Client: Which surface of the target does this nanobody cover? The target is a DUF3892 domain-containing protein from Polyangiaceae.

Target sequence: MANYIGCVEHEDGRIKKLRVYESKEWKTKDRKTVVSEIDDSKTEYYTWYYNPKTEKYESGPQVNVVWVNRVAFLRTDRNNYAADNLGSLPPLDRCPF

Starting nanobody: QVQLQESGGGLVQAGGSLRLTCALSERINSDLILGWFRQPPGKEREFVASLIVSSGSTHYTDSVKGRFTISRDNAENTLYLQMNSLKTEDTAVYYCAALRLEDGSNFSWELYWGQGTQVTVSS

Modelled complex:
Amino acid sequence: MANYIGCVEHEDGRIKKLRVYESKEWKTKDRKTVVSEIDDSKTEYYTWYYNPKTEKYESGPQVNVVWVNRVAFLRTDRNNYAADNLGSLPPLDRCPF
Amino acid sequence: QVQLQESGGGLVQAGGSLRLTCALSERINSDLILGWFRQPPGKEREFVASLIVSSGSTHYTDSVKGRFTISRDNAENTLYLQMNSLKTEDTAVYYCAALRLEDGSNFSWELYWGQGTQVTVSS
């Protein structure tokens, strides 16, 4: 069953918490929980973003865990950069979910 | 198709209060997220507040927390925004919004907008 990430909270340039749609509910999960769900449990995560051209909230690319120097990063691409990148999701302090 | 109509805007001095009202054409049900957005002069529309109907949870942009309250009246099919301690930075066109989960193989939520109501906060 796929989960969706609609908002993220950063701390020190890294994702700390995520606002997730799971089992018909919006929940806040910490970074390590989402990493474990993707990497260990093979849970599918996608971004969830507002598309101003269609005026809809739509699913975005699949979120992957990328390991760089034994540190996990959340990315929608498969580049081995040591940074999280889920695109332009709103922060939790402006999250409608 | 959800139709939305805002009212209650106007001119108010800083420190004052206004209550915005949004009439919905359909019953408020659990598949909706209801919200208020605003468009300040020369800026893009921005999130203000939301209410997830299924859980009753509310969310606010940080600049309005403690000053604004979103609420609803299901019997009257009405969404409210109570705005207290208004600042000149709150001047904007305020829009009521409803977000409905679409059924189907592609997960998406249809977003419906009202026509807006002007709020002007003078110093």
């Amino acid at each position: 069953m796929a989960n969706y990430i609609g908002c993220v909270e950063h701390e020190d340039g890294r994702i700390k918490k995520l606002r997730v749609y799971e089992s018909k509910e919006w929940k806040t999960k910490d970074r390590k929980t989402v990493v474990s769900e993707i990497d260990d449990s093979k849970t599918e995560y996608y971004t969830w973003y507002y598309n101003p051209k269609t005026e809809k909230y739509e699913s975005g690319p699949q979120v992957n865990v990328v390991w760089v120097n034994r540190v996990a990063f959340l990315r929608t691409d498969r580049n081995n950069y040591a940074a999280d990148n889920l695109g332009s999701l709103p922060p939790l302090d402006r999250c409608p979910f | 198709q959800v139709q939305l109509q805002e009212s209650g805007g106007g001119l108010v001095q800083a420190g004052g209060s206004l209550r915005l009202t949004c009439a919905l054409s359909e019953r408020i049900n659990s598949d909706l997220i209801l919200g208020w957005f605003r468009q300040p002069p020369g800026k893009e529309r921005e999130f203000v507040a939301s209410l997830i109907v299924s859980s009753g949870s509310t969310h606010y942009t940080d600049s309005v927390k403690g000053r604004f309250t979103i609420s609803r009246d299901n019997a009257e099919n009405t969404l409210y925004l109570q705005m207290n301690s208004l600042k000149t930075e709150d001047t904007a066109v305020y829009y009521c919004a409803a977000l409905r989960l679409e059924d189907g193989s592609n997960f998406s939520w249809e977003l419906y907008w009202g026509q807006g109501t002007q709020v002007t906060v003078s110093s």

Consultant: It covers two patches. CDR3 lies across strands bearing the target's aromatic Y4, Y21, W26, W48, Y50 and Y57, while CDR1, CDR2 and the framework meet the target's tail, D93 to F97. Numbering is sequential along each chain and follows no antibody scheme. All structures and shifts in binding here come from computation, with nothing measured.

Client: Take the starting design as the parent, the best so far. What does W109->M do in CDR3? The tryptophan touches the target's Y21, W26 and W48 and shares a backbone hydrogen bond with Y57.

Consultant: The candidate is level by the score, so the parent stays. Methionine keeps W26 and W48 but loses Y21 and the hydrogen bond, which suggests the large ring is dispensable.

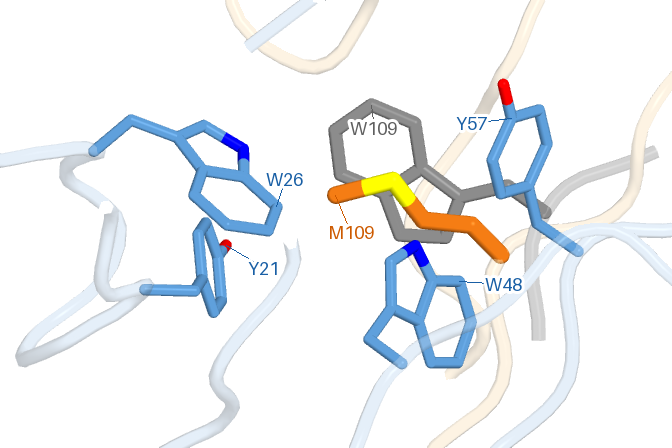
W109->M near target Y21, W26, W48 and Y57, with the old side chain gray, the new one orange and target residues blue. These views use one predicted model apiece and draw its polar contacts as dashes; only those that persist from model to model count as bonds in the text.

Client: And L111->V, where the CDR3 leucine rests on target Y50?

Consultant: It is superior by the score and becomes the parent. Valine keeps Y50, adds target Y57 and forms a backbone hydrogen bond with target E55. A short, beta-branched residue favors an extended backbone, which may suit this strand.

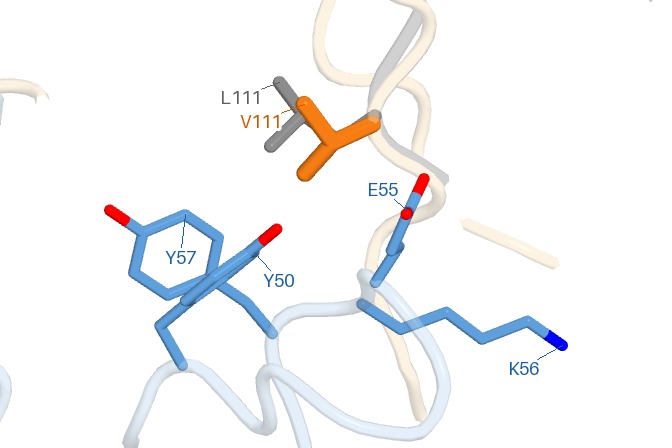
L111->V beside target Y50, E55, K56 and Y57.

Client: In CDR2, I52 touches the target's W26 and F97. What about I52->V?

Consultant: That is inferior by the score, so isoleucine stays. Valine makes no lasting target contact; one carbon smaller, it probably cannot reach the rings.

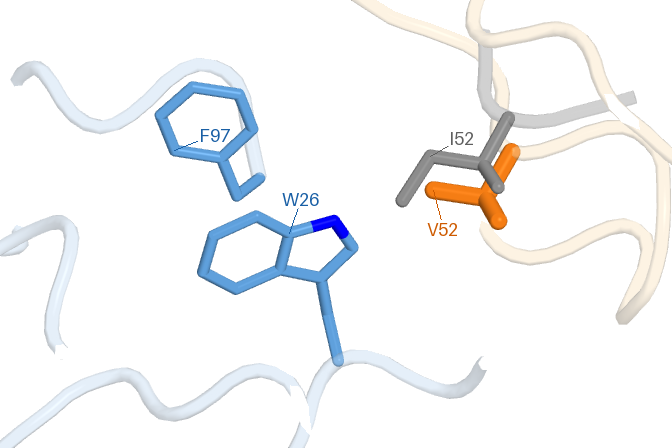
I52->V with target W26 and F97.

Client: What of W109->M on the V111 parent? Here the tryptophan touches target Y21 and W48 and bonds to the Y57 backbone.

Consultant: By the score it is far superior, and it is carried forward. Methionine keeps the backbone bond and lies against target W48, Y57 and F97, linking both patches. Framework T61 and D62 also gain hydrogen bonds to target D93. The same mutation is neutral alongside L111, so valine may let the flexible chain settle differently.

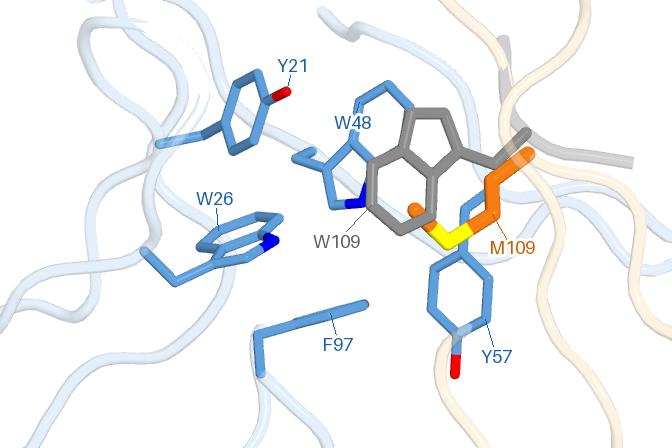
W109->M among target Y21, W26, W48, Y57 and F97.

Client: How does S105->P/F107->L fare in CDR3? S105 has no stable contact, and F107 sits on target Y4 and W48.

Consultant: The pair is superior by the score, and both join the parent. L107 touches target Y4, Y21 and W48, while P105 stays free of the target. Leucine may fit the aromatic cluster better, or proline may stiffen the loop; the credit cannot be divided.

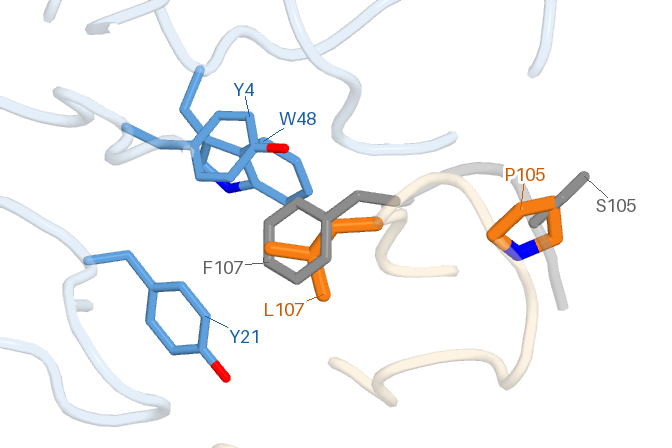
S105->P/F107->L with target Y4, Y21 and W48.

Client: D103->R reverses a CDR3 charge that has no steady target partner. What happens?

Consultant: The score is essentially unchanged, as is the parent. Arginine finds no partner either, so this charge probably matters little.

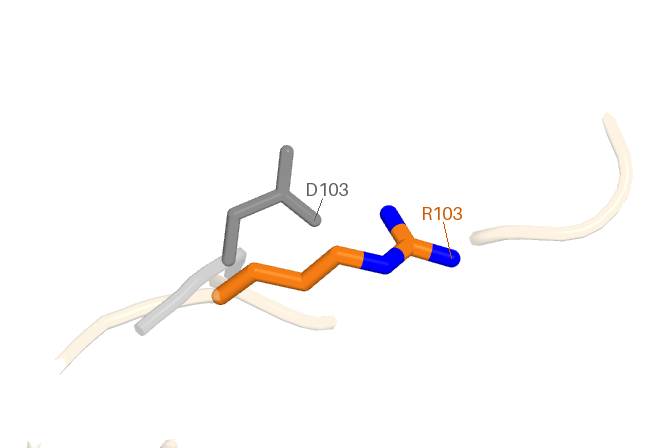
D103->R, with no target residue near enough to draw.

Client: And N106->S, at another CDR3 position without a lasting contact?

Consultant: It ties with the parent and is not kept. Serine likewise stays off the target, presumably facing solvent.

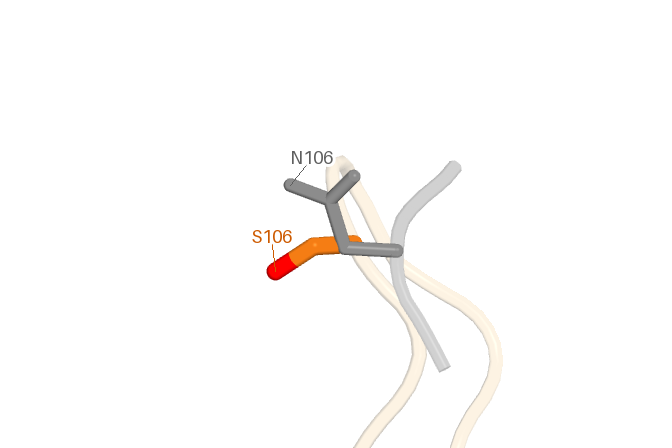
N106->S, with no target residue close enough to show.

Client: What about E110->D/V111->D? E110 leans on target K56, and V111 on target Y50 and Y57.

Consultant: That candidate is far inferior by the score and is dropped. No reliable pose emerges, so there are no contacts to read. A carboxylate between tyrosines could be costly to strip of water, but neither mutation is isolated.

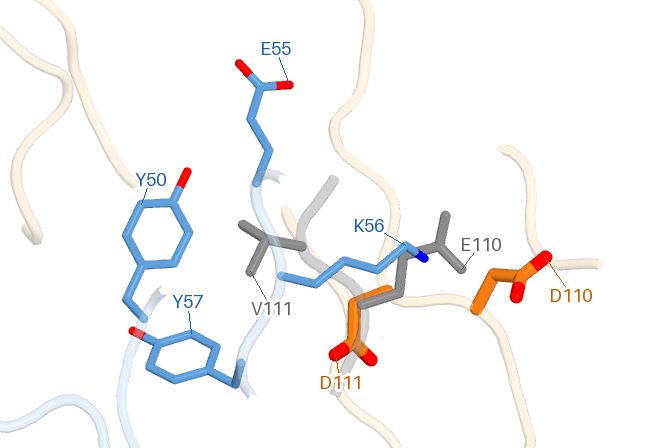
E110->D/V111->D near target Y50, E55, K56 and Y57.

Client: L101 in CDR3 only grazes target Y21. What does L101->D do?

Consultant: It is far inferior by the score, so leucine remains. Aspartate has no steady contact, and binder M109 loses target Y57 and F97, although binder L99, E102 and V111 gain contacts. Leucine may support the loop's shape, since its own slight contact hardly explains the drop.

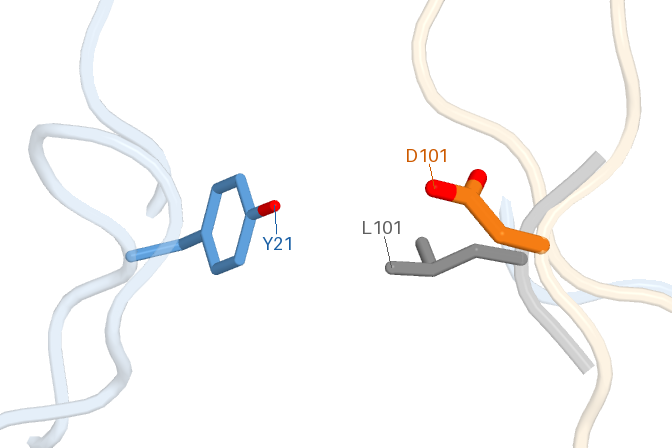
L101->D beside target Y21.

Client: Consider M109->W/V111->D. M109 touches the target's W48, Y57 and F97, and V111 its Y50 and Y57.

Consultant: The parent stays, as this is far inferior by the score. The pose is too uncertain to interpret. Aspartate again replaces a nonpolar contact, but the pair also undoes the favorable methionine, so both may contribute.

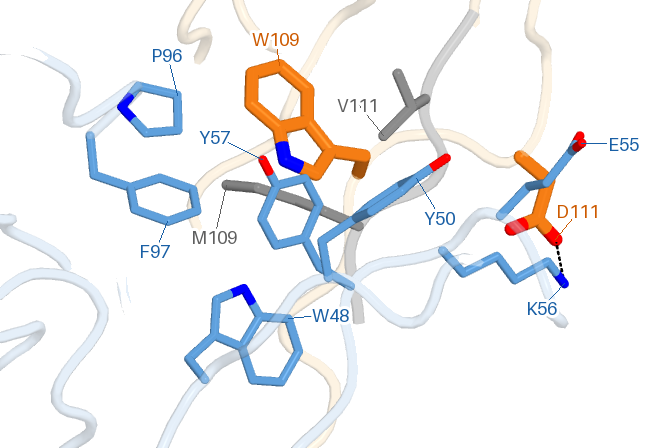
M109->W/V111->D amid target W48, Y50, Y57 and F97.

Client: In this parent, I52 touches only target F97. How about I52->M?

Consultant: The result is inferior by the score and is set aside. Methionine meets target W26 instead, and binder H59 loses its packing and hydrogen bond with F97. The longer chain may unsettle the tail.

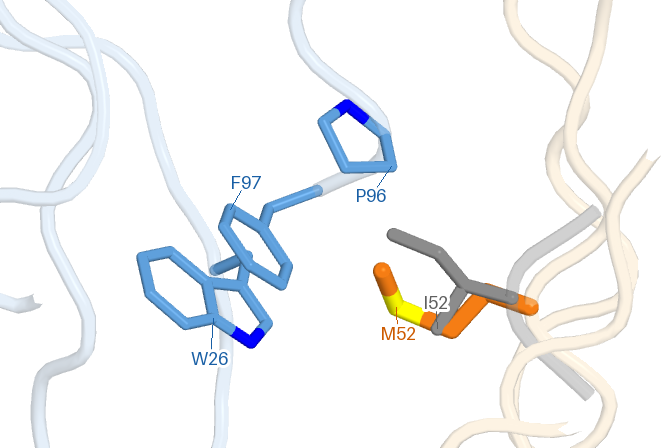
I52->M with target W26, P96 and F97.

Client: And L107->I, where leucine meets target Y4, Y21 and W48?

Consultant: The two are comparable by the score, so leucine stays. Isoleucine touches the same three rings, suggesting that either branching pattern fits.

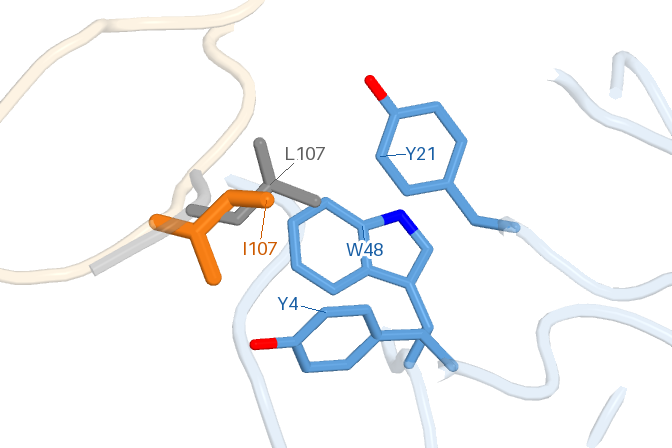
L107->I against target Y4, Y21 and W48.

Client: What does I52->V/L107->K do, given that I52 rests on target F97 and L107 on those three rings?

Consultant: It is far inferior by the score and is discarded. V52 loses contact, K107 merely brushes the strands, and binder T61 and D62 lose hydrogen bonds to target D93. Valine is already unfavorable alone, and a charge in the aromatic cluster plausibly adds to the cost.

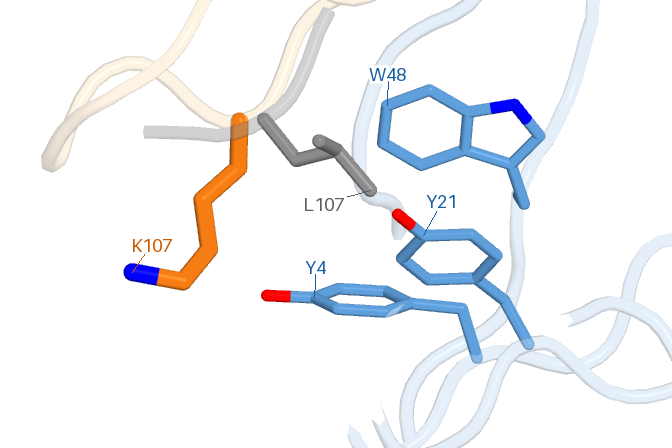
L107->K with target Y4, Y21 and W48.

Client: What if I52->F puts a ring where isoleucine meets target F97?

Consultant: By the score, that is inferior to the parent, which stands. Phenylalanine reaches both target W26 and F97, and new hydrogen bonds appear elsewhere, yet binder H59 and T61 lose theirs to the tail. The extra bulk probably shifts that segment.

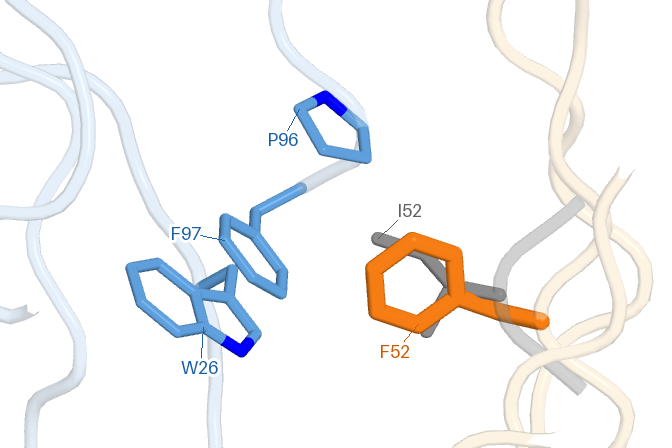
I52->F beside target W26, P96 and F97.

Client: How does L107->E fare, replacing the leucine on target Y4, Y21 and W48?

Consultant: It is inferior by the score and is not adopted. Glutamate makes a backbone hydrogen bond with target S59 but gives up all three rings, and the bonds to target D93 rearrange. Lost nonpolar packing is the likely cost.

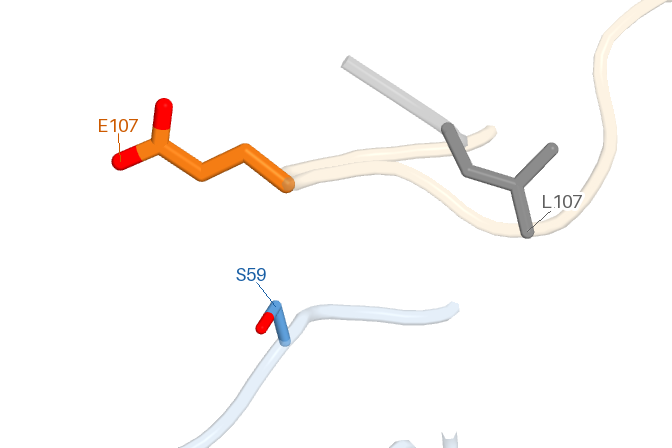
L107->E near target S59, with the old binder laid onto the new pose.

Client: L107->F/V111->L restores two starting residues. L107 covers that same cluster, and V111 touches target Y50 and Y57. What follows?

Consultant: The candidate is far inferior by the score, leaving the parent in place. F107 keeps all three rings and adds a backbone bond to target S59, but L111 loses Y57, and framework hydrogen bonds to target D93 disappear. This fits valine's earlier advantage, though either mutation could contribute.

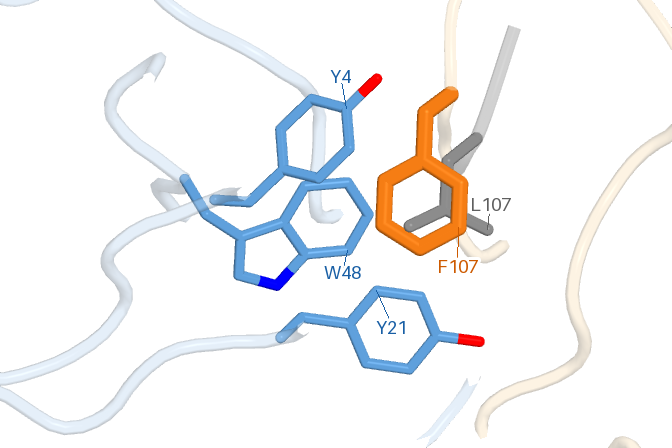
L107->F among target Y4, Y21 and W48.

Client: And V111->Y alone, at that contact with target Y50 and Y57?

Consultant: Tyrosine is far inferior by the score, so valine is retained. The prediction settles on no dependable pose. Since leucine also trails valine, the site may have room only for a small side chain.

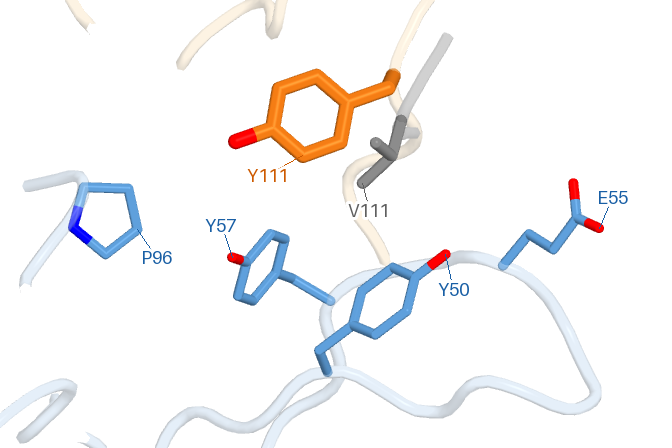
V111->Y near target Y50, E55, Y57 and P96.

Client: E110 lies against target K56. What does E110->R do?

Consultant: It comes out about even by the score and is not taken up. Arginine still rests on K56 despite the like charge, while binder M109 loses some packing and L99 gains target F97. The contact at 110 may depend more on the side chain's carbon stem than on its charge.

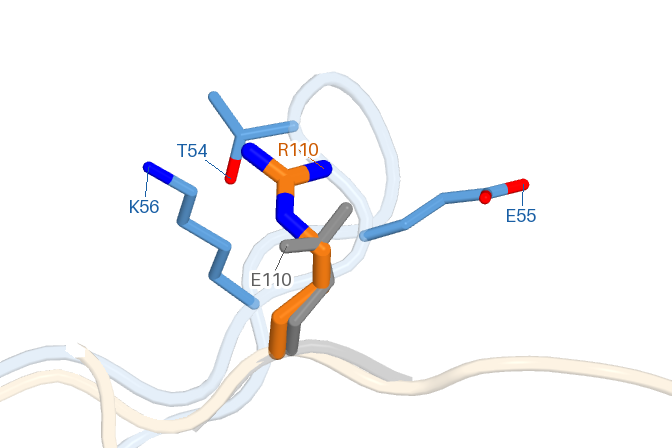
E110->R beside target T54, E55 and K56.

Client: What about H59->I/L107->T? H59 in CDR2 touches target F97 and hydrogen-bonds to its backbone, while L107 meets target Y4, Y21 and W48.

Consultant: This pair is far inferior by the score and is left behind. I59 touches F97 without the hydrogen bond, and T107 retains only W48. Either loss could matter, and their shares are unknown.

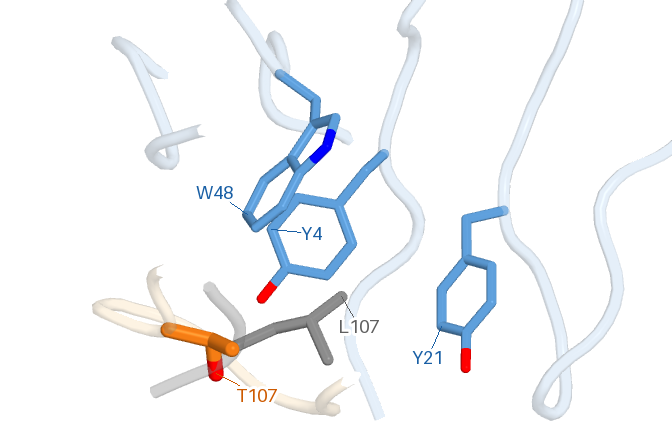
L107->T with target Y4, Y21 and W48.

Client: Which design is best overall?

Consultant: The one carrying S105->P/F107->L/W109->M/L111->V. It is far superior to the start by the score, and its interface is predicted with confidence.

Its sequence: QVQLQESGGGLVQAGGSLRLTCALSERINSDLILGWFRQPPGKEREFVASLIVSSGSTHYTDSVKGRFTISRDNAENTLYLQMNSLKTEDTAVYYCAALRLEDGPNLSMEVYWGQGTQVTVSS

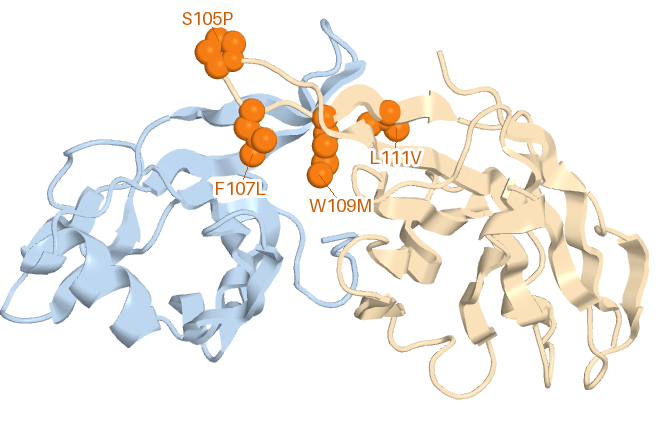
The whole final complex, with the target pale blue, the binder pale orange and side chains that differ from the start as orange spheres.

Client: So what does this target want from a binder?

Consultant: On the aromatic strands, the predictions favor modestly sized nonpolar side chains in CDR3. That means leucine or isoleucine at 107 against target Y4, Y21 and W48, and valine at 111 against target Y50 and Y57. With that valine present, methionine at 109 bridges target W48, Y57 and F97. Binder L101 is worth keeping despite its slight contact.

At the tail, they favor binder I52 and H59 against target F97, with T61 and D62 bonding to target D93. Binder I33, F47 and S50 also meet the tail, L99 touches target Y57, and E102 forms a salt bridge with target K56, though no candidate varies those five.

The predictions argue against charge at 107, aspartate at 101, bulk or probably aspartate at 111, and a shorter, longer or aromatic replacement at 52. The single mutations at 103, 106 and 110 make little difference to predicted binding.